# An antibody interface on a DUF1272 domain-containing protein

The surface covered by this antibody Fv has three parts: a short, polar stretch of helix, the glycine-rich loop that follows it, and the C-terminal tail. The target is a DUF1272 domain-containing protein from Pseudomonadota, and the sequence shown may be just one domain of it. All structures and effects described here come from computation, and none has been confirmed by experiment.

Target sequence: MRTPRPIPSPAQEIPMLALRPGCECCDRDLPPDSTEARICTYECTFCADCVENKLHGICPNCGGELVKRPRRPAAMLARHPASTERIHHPERCRNAA

Starting design: VH: QVQLQESGPGLVAPSQSLSITCTVSGFSSIREIDNWVRQPPGKGLEWLGMIINVGKTYYNSALKSRLSISKDNSKSQVFLKMNSLHTDDTARYYCARMTNGKMQYWGQGTTLTVSS VL: DIVLTQSPASLSASVGETVTITCRASGNIDEYLAWYQQKQGKSPQLLVYYASDLEDGVPSRFSGSGSGTQYSLKINSLQPEDFGSYYCQHTYGRQFTFGGGTKLEIK

The predicted pose of the binder on its target:
Amino acid sequence: MRTPRPIPSPAQEIPMLALRPGCECCDRDLPPDSTEARICTYECTFCADCVENKLHGICPNCGGELVKRPRRPAAMLARHPASTERIHHPERCRNAA
Amino acid sequence: QVQLQESGPGLVAPSQSLSITCTVSGFSSIREIDNWVRQPPGKGLEWLGMIINVGKTYYNSALKSRLSISKDNSKSQVFLKMNSLHTDDTARYYCARMTNGKMQYWGQGTTLTVSS
Amino acid sequence: DIVLTQSPASLSASVGETVTITCRASGNIDEYLAWYQQKQGKSPQLLVYYASDLEDGVPSRFSGSGSGTQYSLKINSLQPEDFGSYYCQHTYGRQFTFGGGTKLEIK
């Protein structure tokens, strides 16, 4: 059973991509300007190498497609910084398919 | 329990095309990868190709120009087509399903003989 | 494309002996390697996946090991039912290539 997460304040509710900093498979850094980040519809985040070699294009969490993550323009990054939440679940990648 | 069964023509002439059907029954998941593998008499296993989520396919590089894999989810069937057959294509053809990173489910295979 | 080189190609051993079969990859496959047993006239059966994880129902005398490009399957205390052919296979990338096989025969 997971503990409930606190509800963020209205000023912290951002209807935009989190831009998470690491690959959930290999923990490679994926900074907001990286062209190598891939995401599913729930924004689980993986590097291109893991998507091709380990996941075969399938998100191990939802079973959906993985697509190239858009990069946030630098001016908007200053205003809305990328997430620092780092997620690493290598065991889920070996069970992708 | 998952069960796979291949069905094919048995005997085909050189230069013709092969069509083999793999029928899958039992438990199914949207994250499965279906594979085709063949084995010539007295020889080893040769991976032919696979079909992943929404119909994306990958093929053995040496055979890619002659292979086509497709599926019909409504019938739980996976299809292998191979064009321009040679006598060297004589083999037992298997379908196999990968689930949770494990290619644990195999059909019994169907024999193709290519002979004039 | 990653090529798997499996050795030896054939092996004769007696019941009770311990044997090791090796599989070398031409590039890193990050432990995405499986081992299969195939008895004559039968379909392959999965023994080991992810280099060292034993498939359910496989006797504990089988074990897999390795990392990077070097992998092995060890069979302790051979039993009569262990004779047959063995194949490694990787599932890294776009090709799920098999090794050339090892035929294990009774001495």

Numbering is sequential along each chain and follows no antibody convention. At the start, the light chain faces target Glu52, Asn53 and Lys54 in the helix and target Arg94 near the end. The heavy chain covers the loop around target Ile58 and the terminal Ala97. Both chains meet target His56. Each mutant is built on the best design so far, called the baseline, and compared with it.

## The Lys54 flank and the Ile58 loop

The first mutant combines light-chain D30K, Y49L and Y92H, and its predicted binding is far weaker than that of the baseline. In the baseline, light-chain Asp30 forms a salt bridge with target Lys54, and light-chain Tyr92 lies against target Asn53 and Lys54. Light-chain Tyr49, in the framework, has no steady contact. The mutant cannot be placed reliably on the target. A lysine facing a lysine and a smaller ring at position 92 are both plausible causes, but this mutant cannot separate the swaps.

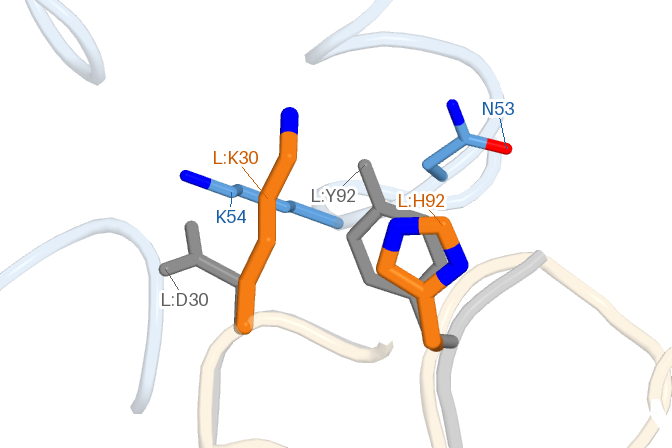
Light-chain Y92H and D30K are overlaid on the baseline pose near target Asn53 and Lys54, with old side chains in gray, new ones in orange and target residues in blue. Each close-up shows one of several predicted models, with close polar atoms joined by dashes; the text goes by what most predictions agree on, which may be fewer bonds.

With heavy-chain R31S and light-chain D30G, the modelled interaction suffers. Heavy-chain Arg31 rests against target Ile58 and Gly63 and hydrogen-bonds to the backbone of Pro60, whereas serine only grazes Ile58, Gly63 and Ala97. Glycine at light-chain position 30 gives up the Lys54 salt bridge. Removing the arginine should relieve its repulsion with nearby target Arg92, but any such gain appears to be outweighed by the lost contacts.

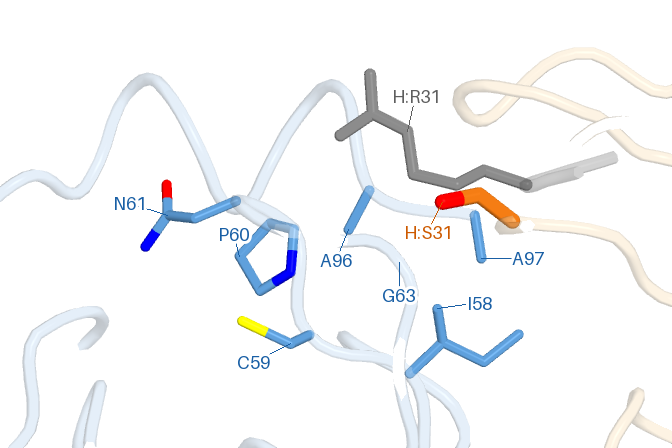
Heavy-chain R31S is shown with the target loop from Ile58 to Gly63 and with target Ala96 and Ala97.

Grafting heavy-chain I52L and light-chain Y32I onto the baseline loosens its predicted grip. The partners stay the same: heavy-chain position 52 still meets target Ile58, and light-chain position 32 still meets target Lys54. The contacts therefore do not explain the loss. Shape may matter, since leucine branches differently from isoleucine, and isoleucine lacks the flat face that tyrosine offers a lysine.

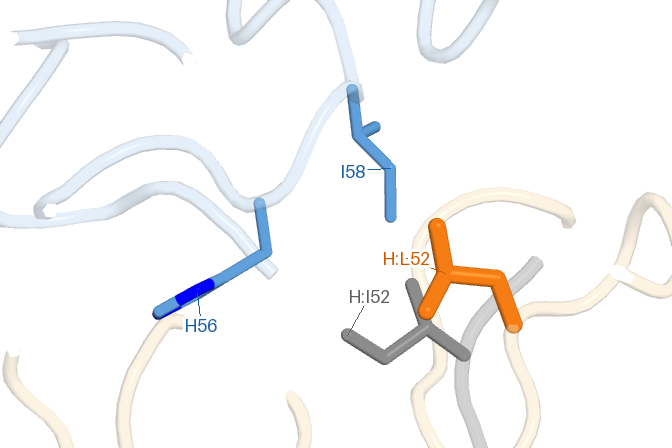
Heavy-chain I52L is shown beside target His56 and Ile58.

For light-chain Y92G alone, the call is that computed binding is sharply down. The ring that covers target Asn53 and Lys54 is gone, and no dependable binding geometry emerges. Because this is a single swap, the loss belongs to this position. The ring probably supplies important packing surface, and glycine may also make the CDR-L3 loop too flexible.

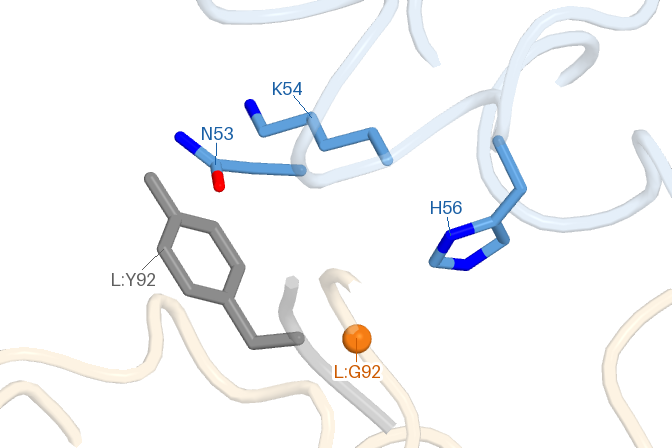
Light-chain Y92G is overlaid on the baseline pose near target Asn53, Lys54 and His56.

## The tail and the polar helix

The heavy-chain N100Y mutant has predicted binding on par with that of the baseline. Heavy-chain Asn100, in CDR-H3, makes a backbone-to-backbone hydrogen bond with target Ala97. Tyrosine loses that bond and only brushes target Arg94, Asn95 and Ala97, while heavy-chain Arg31 gains a hydrogen bond to the backbone of target Asn61. The changes may offset each other, and the swap is not kept.

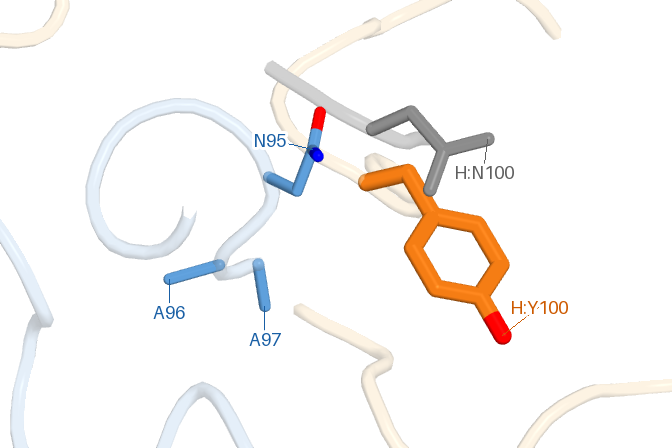
Heavy-chain N100Y is shown beside target Asn95, Ala96 and Ala97.

With light-chain G93Q, the predicted interaction suffers. Light-chain Gly93 uses its backbone to hydrogen-bond with the backbone of target Asn53 and with target His56. Glutamine keeps these bonds and adds both packing and a further hydrogen bond with Asn53. Heavy-chain Ile30 also gains contact with target Cys62. More contacts evidently need not make a better design. One possible cost is strain, because glycine can adopt backbone angles that other residues find difficult.

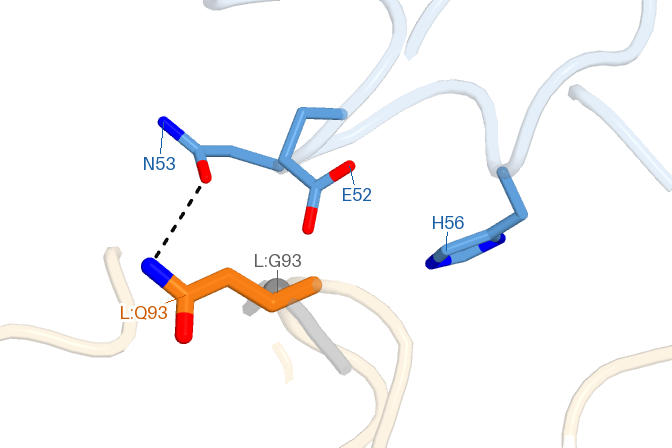
Light-chain G93Q is shown with target Glu52, Asn53 and His56.

Adding heavy-chain N53D and light-chain Y32H greatly loosens the modelled grip. Heavy-chain Asn53 has no steady contact in the baseline, while light-chain Tyr32 leans on target Lys54. The mutant's placement is too uncertain to read new contacts. Histidine is smaller and more polar than tyrosine and may cover the lysine poorly, but the new negative charge in CDR-H2 could also be responsible.

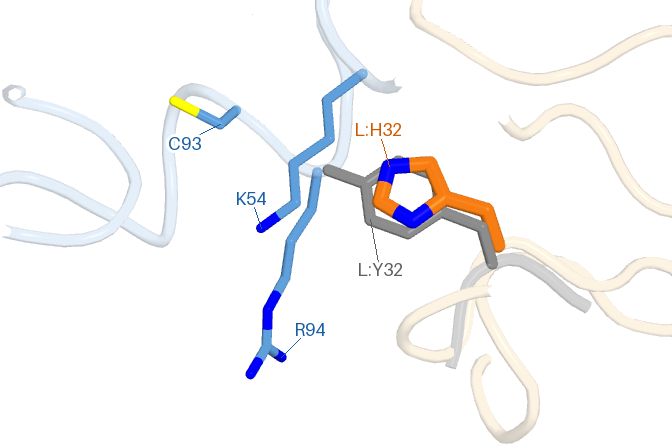
Light-chain Y32H is shown with target Lys54, Cys93 and Arg94.

The call for heavy-chain G101N with light-chain R94E is that predicted binding is far down. In the baseline, heavy-chain Gly101 bonds backbone to backbone with target Ala97, and light-chain Arg94 forms a salt bridge with target Glu52. The mutant settles into no credible complex. Glutamate would face a like charge, and asparagine might crowd the tail, so either swap could do the damage.

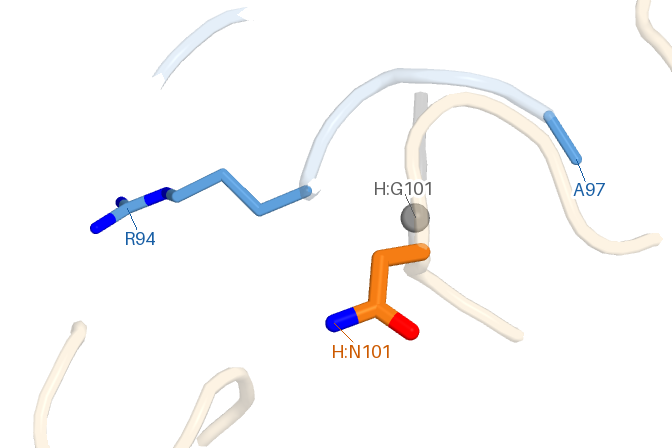
Heavy-chain G101N is overlaid on the baseline pose near target Arg94 and Ala97.

Next comes light-chain G93L, whose computed binding is much weaker than that of the baseline. With no reliable arrangement on the target, the backbone bonds of Gly93 to target Asn53 and His56 can no longer be traced. Together with the glutamine result, this suggests a site that accommodates side chains poorly. Leucine may fare worse because it is branched and cannot hydrogen-bond through its side chain.

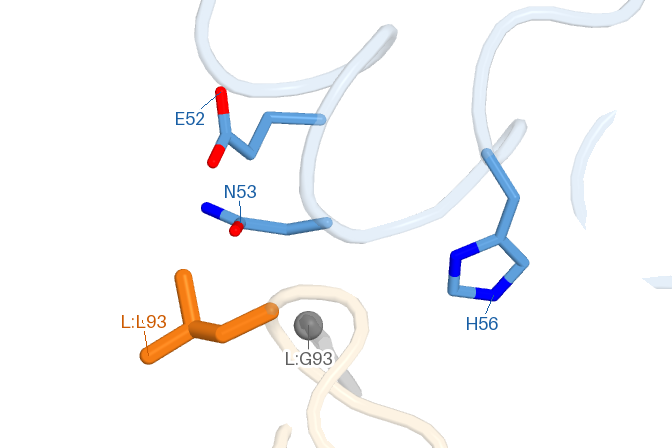
Light-chain G93L is shown with target Glu52, Asn53 and His56.

## The rings around Lys54

With light-chain Y32F and Y92W, the predicted interaction benefits. Phenylalanine keeps the contact with target Lys54 and also reaches target Arg94. Tryptophan covers target Asn53 and Lys54, as tyrosine does, although elsewhere heavy-chain Met98 loses contact with target Ala97. Both swaps preserve a sizeable aromatic face, which suits the long, positively charged side chains of lysine and arginine. Neither can be credited alone, and the pair becomes the new baseline.

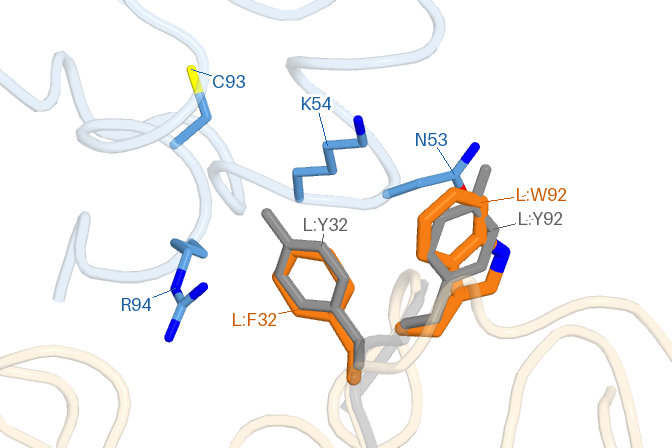
Light-chain Y32F and Y92W are shown with target Asn53, Lys54, Cys93 and Arg94.

Grafting heavy-chain E32Y and light-chain F32Y and W92Y onto that baseline improves its modelled grip. The restored light-chain tyrosines keep the same partners, including target Arg94 for Tyr32. Heavy-chain Glu32 has no steady contact, and its replacement lightly touches target Ile58 and Ala97. Heavy-chain Met98 regains Ala97, while heavy-chain Arg31 loses its bond to target Pro60.

This mutant becomes the baseline. It differs from the starting design only by heavy-chain E32Y, so that swap accounts for the net gain over the start. Its light contacts explain little, but a neutral ring may suit these nonpolar neighbours better than a carboxylate does.

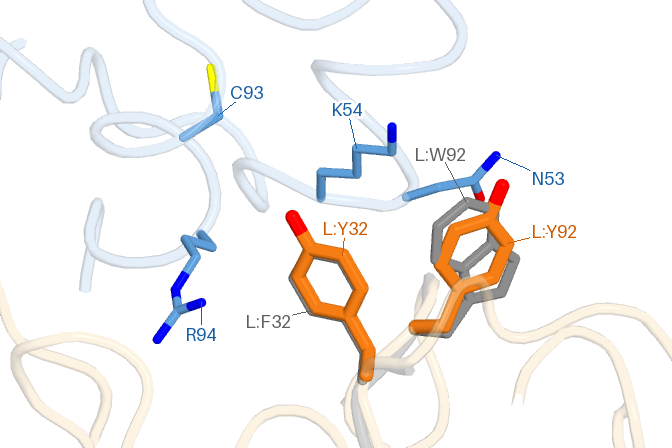
Light-chain F32Y and W92Y are shown with target Asn53, Lys54, Cys93 and Arg94.

## The light chain around His56

For light-chain Y32K, G93D and F96Y together, the call is that predicted binding is steeply down. In the baseline, Tyr32 lies against target Lys54 and Arg94, Gly93 bonds to target Asn53 and His56, and Phe96 rests against His56. The mutant has no trustworthy placement. Lysine would sit between positive charges, and aspartate would fill the glycine site close to target Glu52. The effect of the extra hydroxyl at position 96 cannot be judged separately.

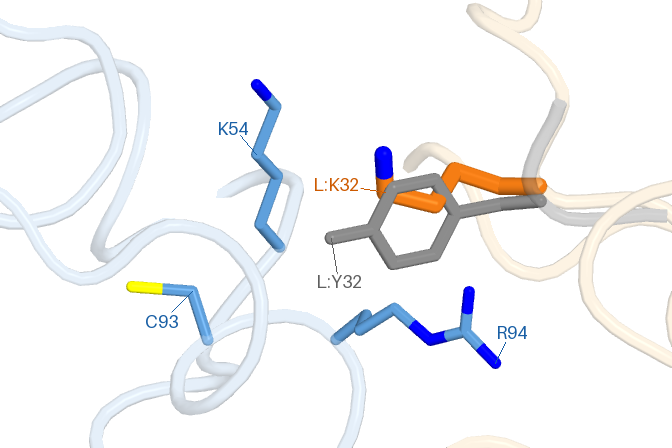
Light-chain Y32K is overlaid on the baseline pose near target Lys54, Cys93 and Arg94.

The mutant with light-chain T91V and G93L is predicted to bind far more weakly than the baseline. Both original residues hydrogen-bond to target His56 through their backbones, and the mutant again yields no convincing complex. Valine could in principle keep a backbone bond. Since G93L alone is already very damaging in the starting design, this result says little about T91V.

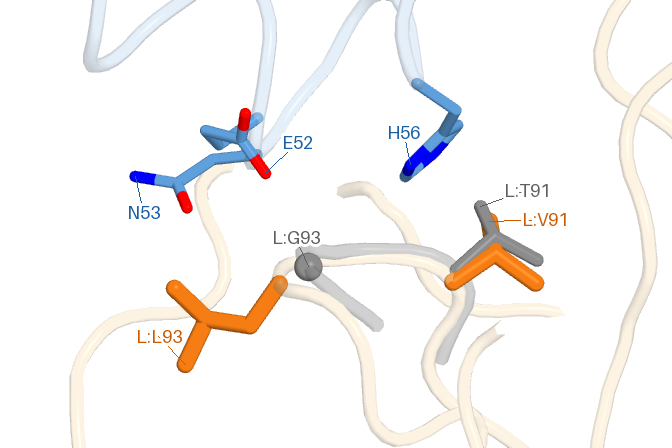
Light-chain G93L and T91V are shown with target Glu52, Asn53 and His56.

With light-chain G93N, the computed interaction suffers. The backbone bonds of glycine give way to glancing contacts with target Glu52, Asn53 and His56. Asparagine is often the best substitute for glycine in an unusual turn, yet it falls short here. Every replacement tried at this position is consistent with a need for glycine's small size or backbone freedom.

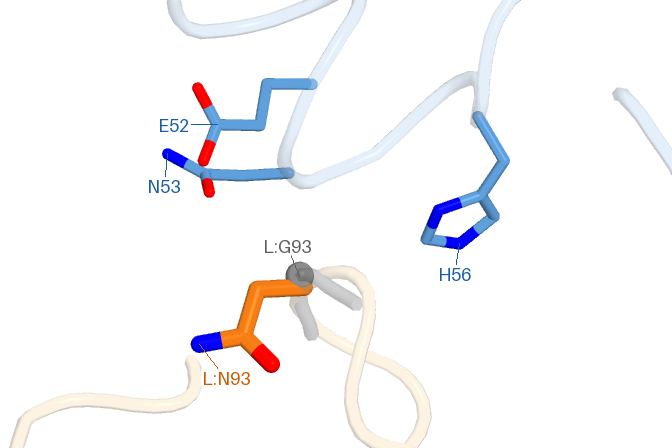
Light-chain G93N is shown with target Glu52, Asn53 and His56.

## CDR-H2 against the target loop

Grafting heavy-chain I52A onto the baseline improves its predicted grip. Alanine still meets target Ile58, and its neighbours gain contacts: heavy-chain Val54 with target Gly64, and heavy-chain Tyr58 with target His56. A smaller side chain probably lets CDR-H2 settle closer to the target. This fits the earlier mutant carrying leucine, which keeps the bulk, although a second swap clouds that comparison. I52A is carried forward.

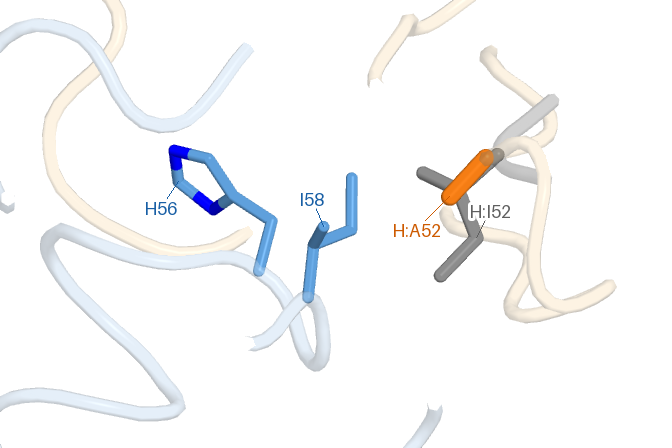
Heavy-chain I52A is shown beside target His56 and Ile58.

## The interface as a whole

The best design overall carries heavy-chain E32Y and I52A with the original light chain. Its predicted binding is far better than that of the start, and its interface is modelled with confidence.

Final design: VH: QVQLQESGPGLVAPSQSLSITCTVSGFSSIRYIDNWVRQPPGKGLEWLGMIANVGKTYYNSALKSRLSISKDNSKSQVFLKMNSLHTDDTARYYCARMTNGKMQYWGQGTTLTVSS VL: DIVLTQSPASLSASVGETVTITCRASGNIDEYLAWYQQKQGKSPQLLVYYASDLEDGVPSRFSGSGSGTQYSLKINSLQPEDFGSYYCQHTYGRQFTFGGGTKLEIK

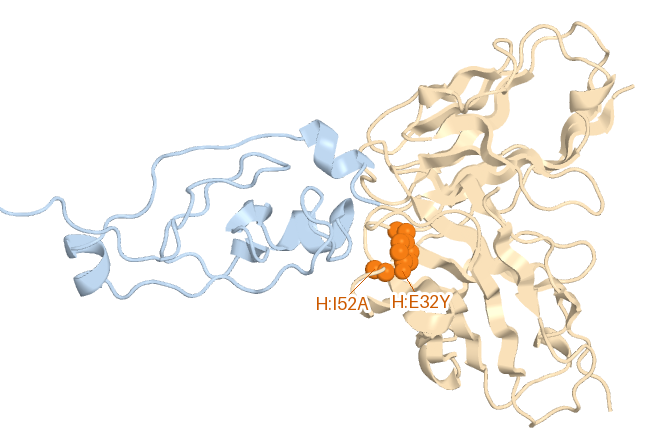
The whole final complex is shown with the target in pale blue, the binder in pale orange and the side chains that differ from the start as orange spheres.

On the light chain, the predictions favor sizeable aromatic rings at positions 32 and 92 around target Lys54, with tyrosine serving well at both. They favor glycine at position 93, whose backbone joins that of Thr91 in bonding to target His56, with Phe96 alongside. Complementary charges surround this core: light-chain Asp30 pairs with target Lys54, light-chain Asp53 with target Arg94, and light-chain Arg94 with target Glu52. None of these salt bridges is tested in isolation.

On the heavy chain, the predictions favor tyrosine over glutamate at position 32 and a small residue at position 52, leaving Val54 and Tyr58 room to reach the target. Arg31 and Ile33 bridge the target's Ile58 loop and its tail, while Met98 and the backbone of Gly101 hold target Ala97. The changes the predictions most clearly advise against are adding a side chain at light-chain position 93 and stripping the ring from light-chain position 92. Placing like charges opposite target Glu52 or Lys54 also looks unfavorable, though that evidence comes only from combined swaps.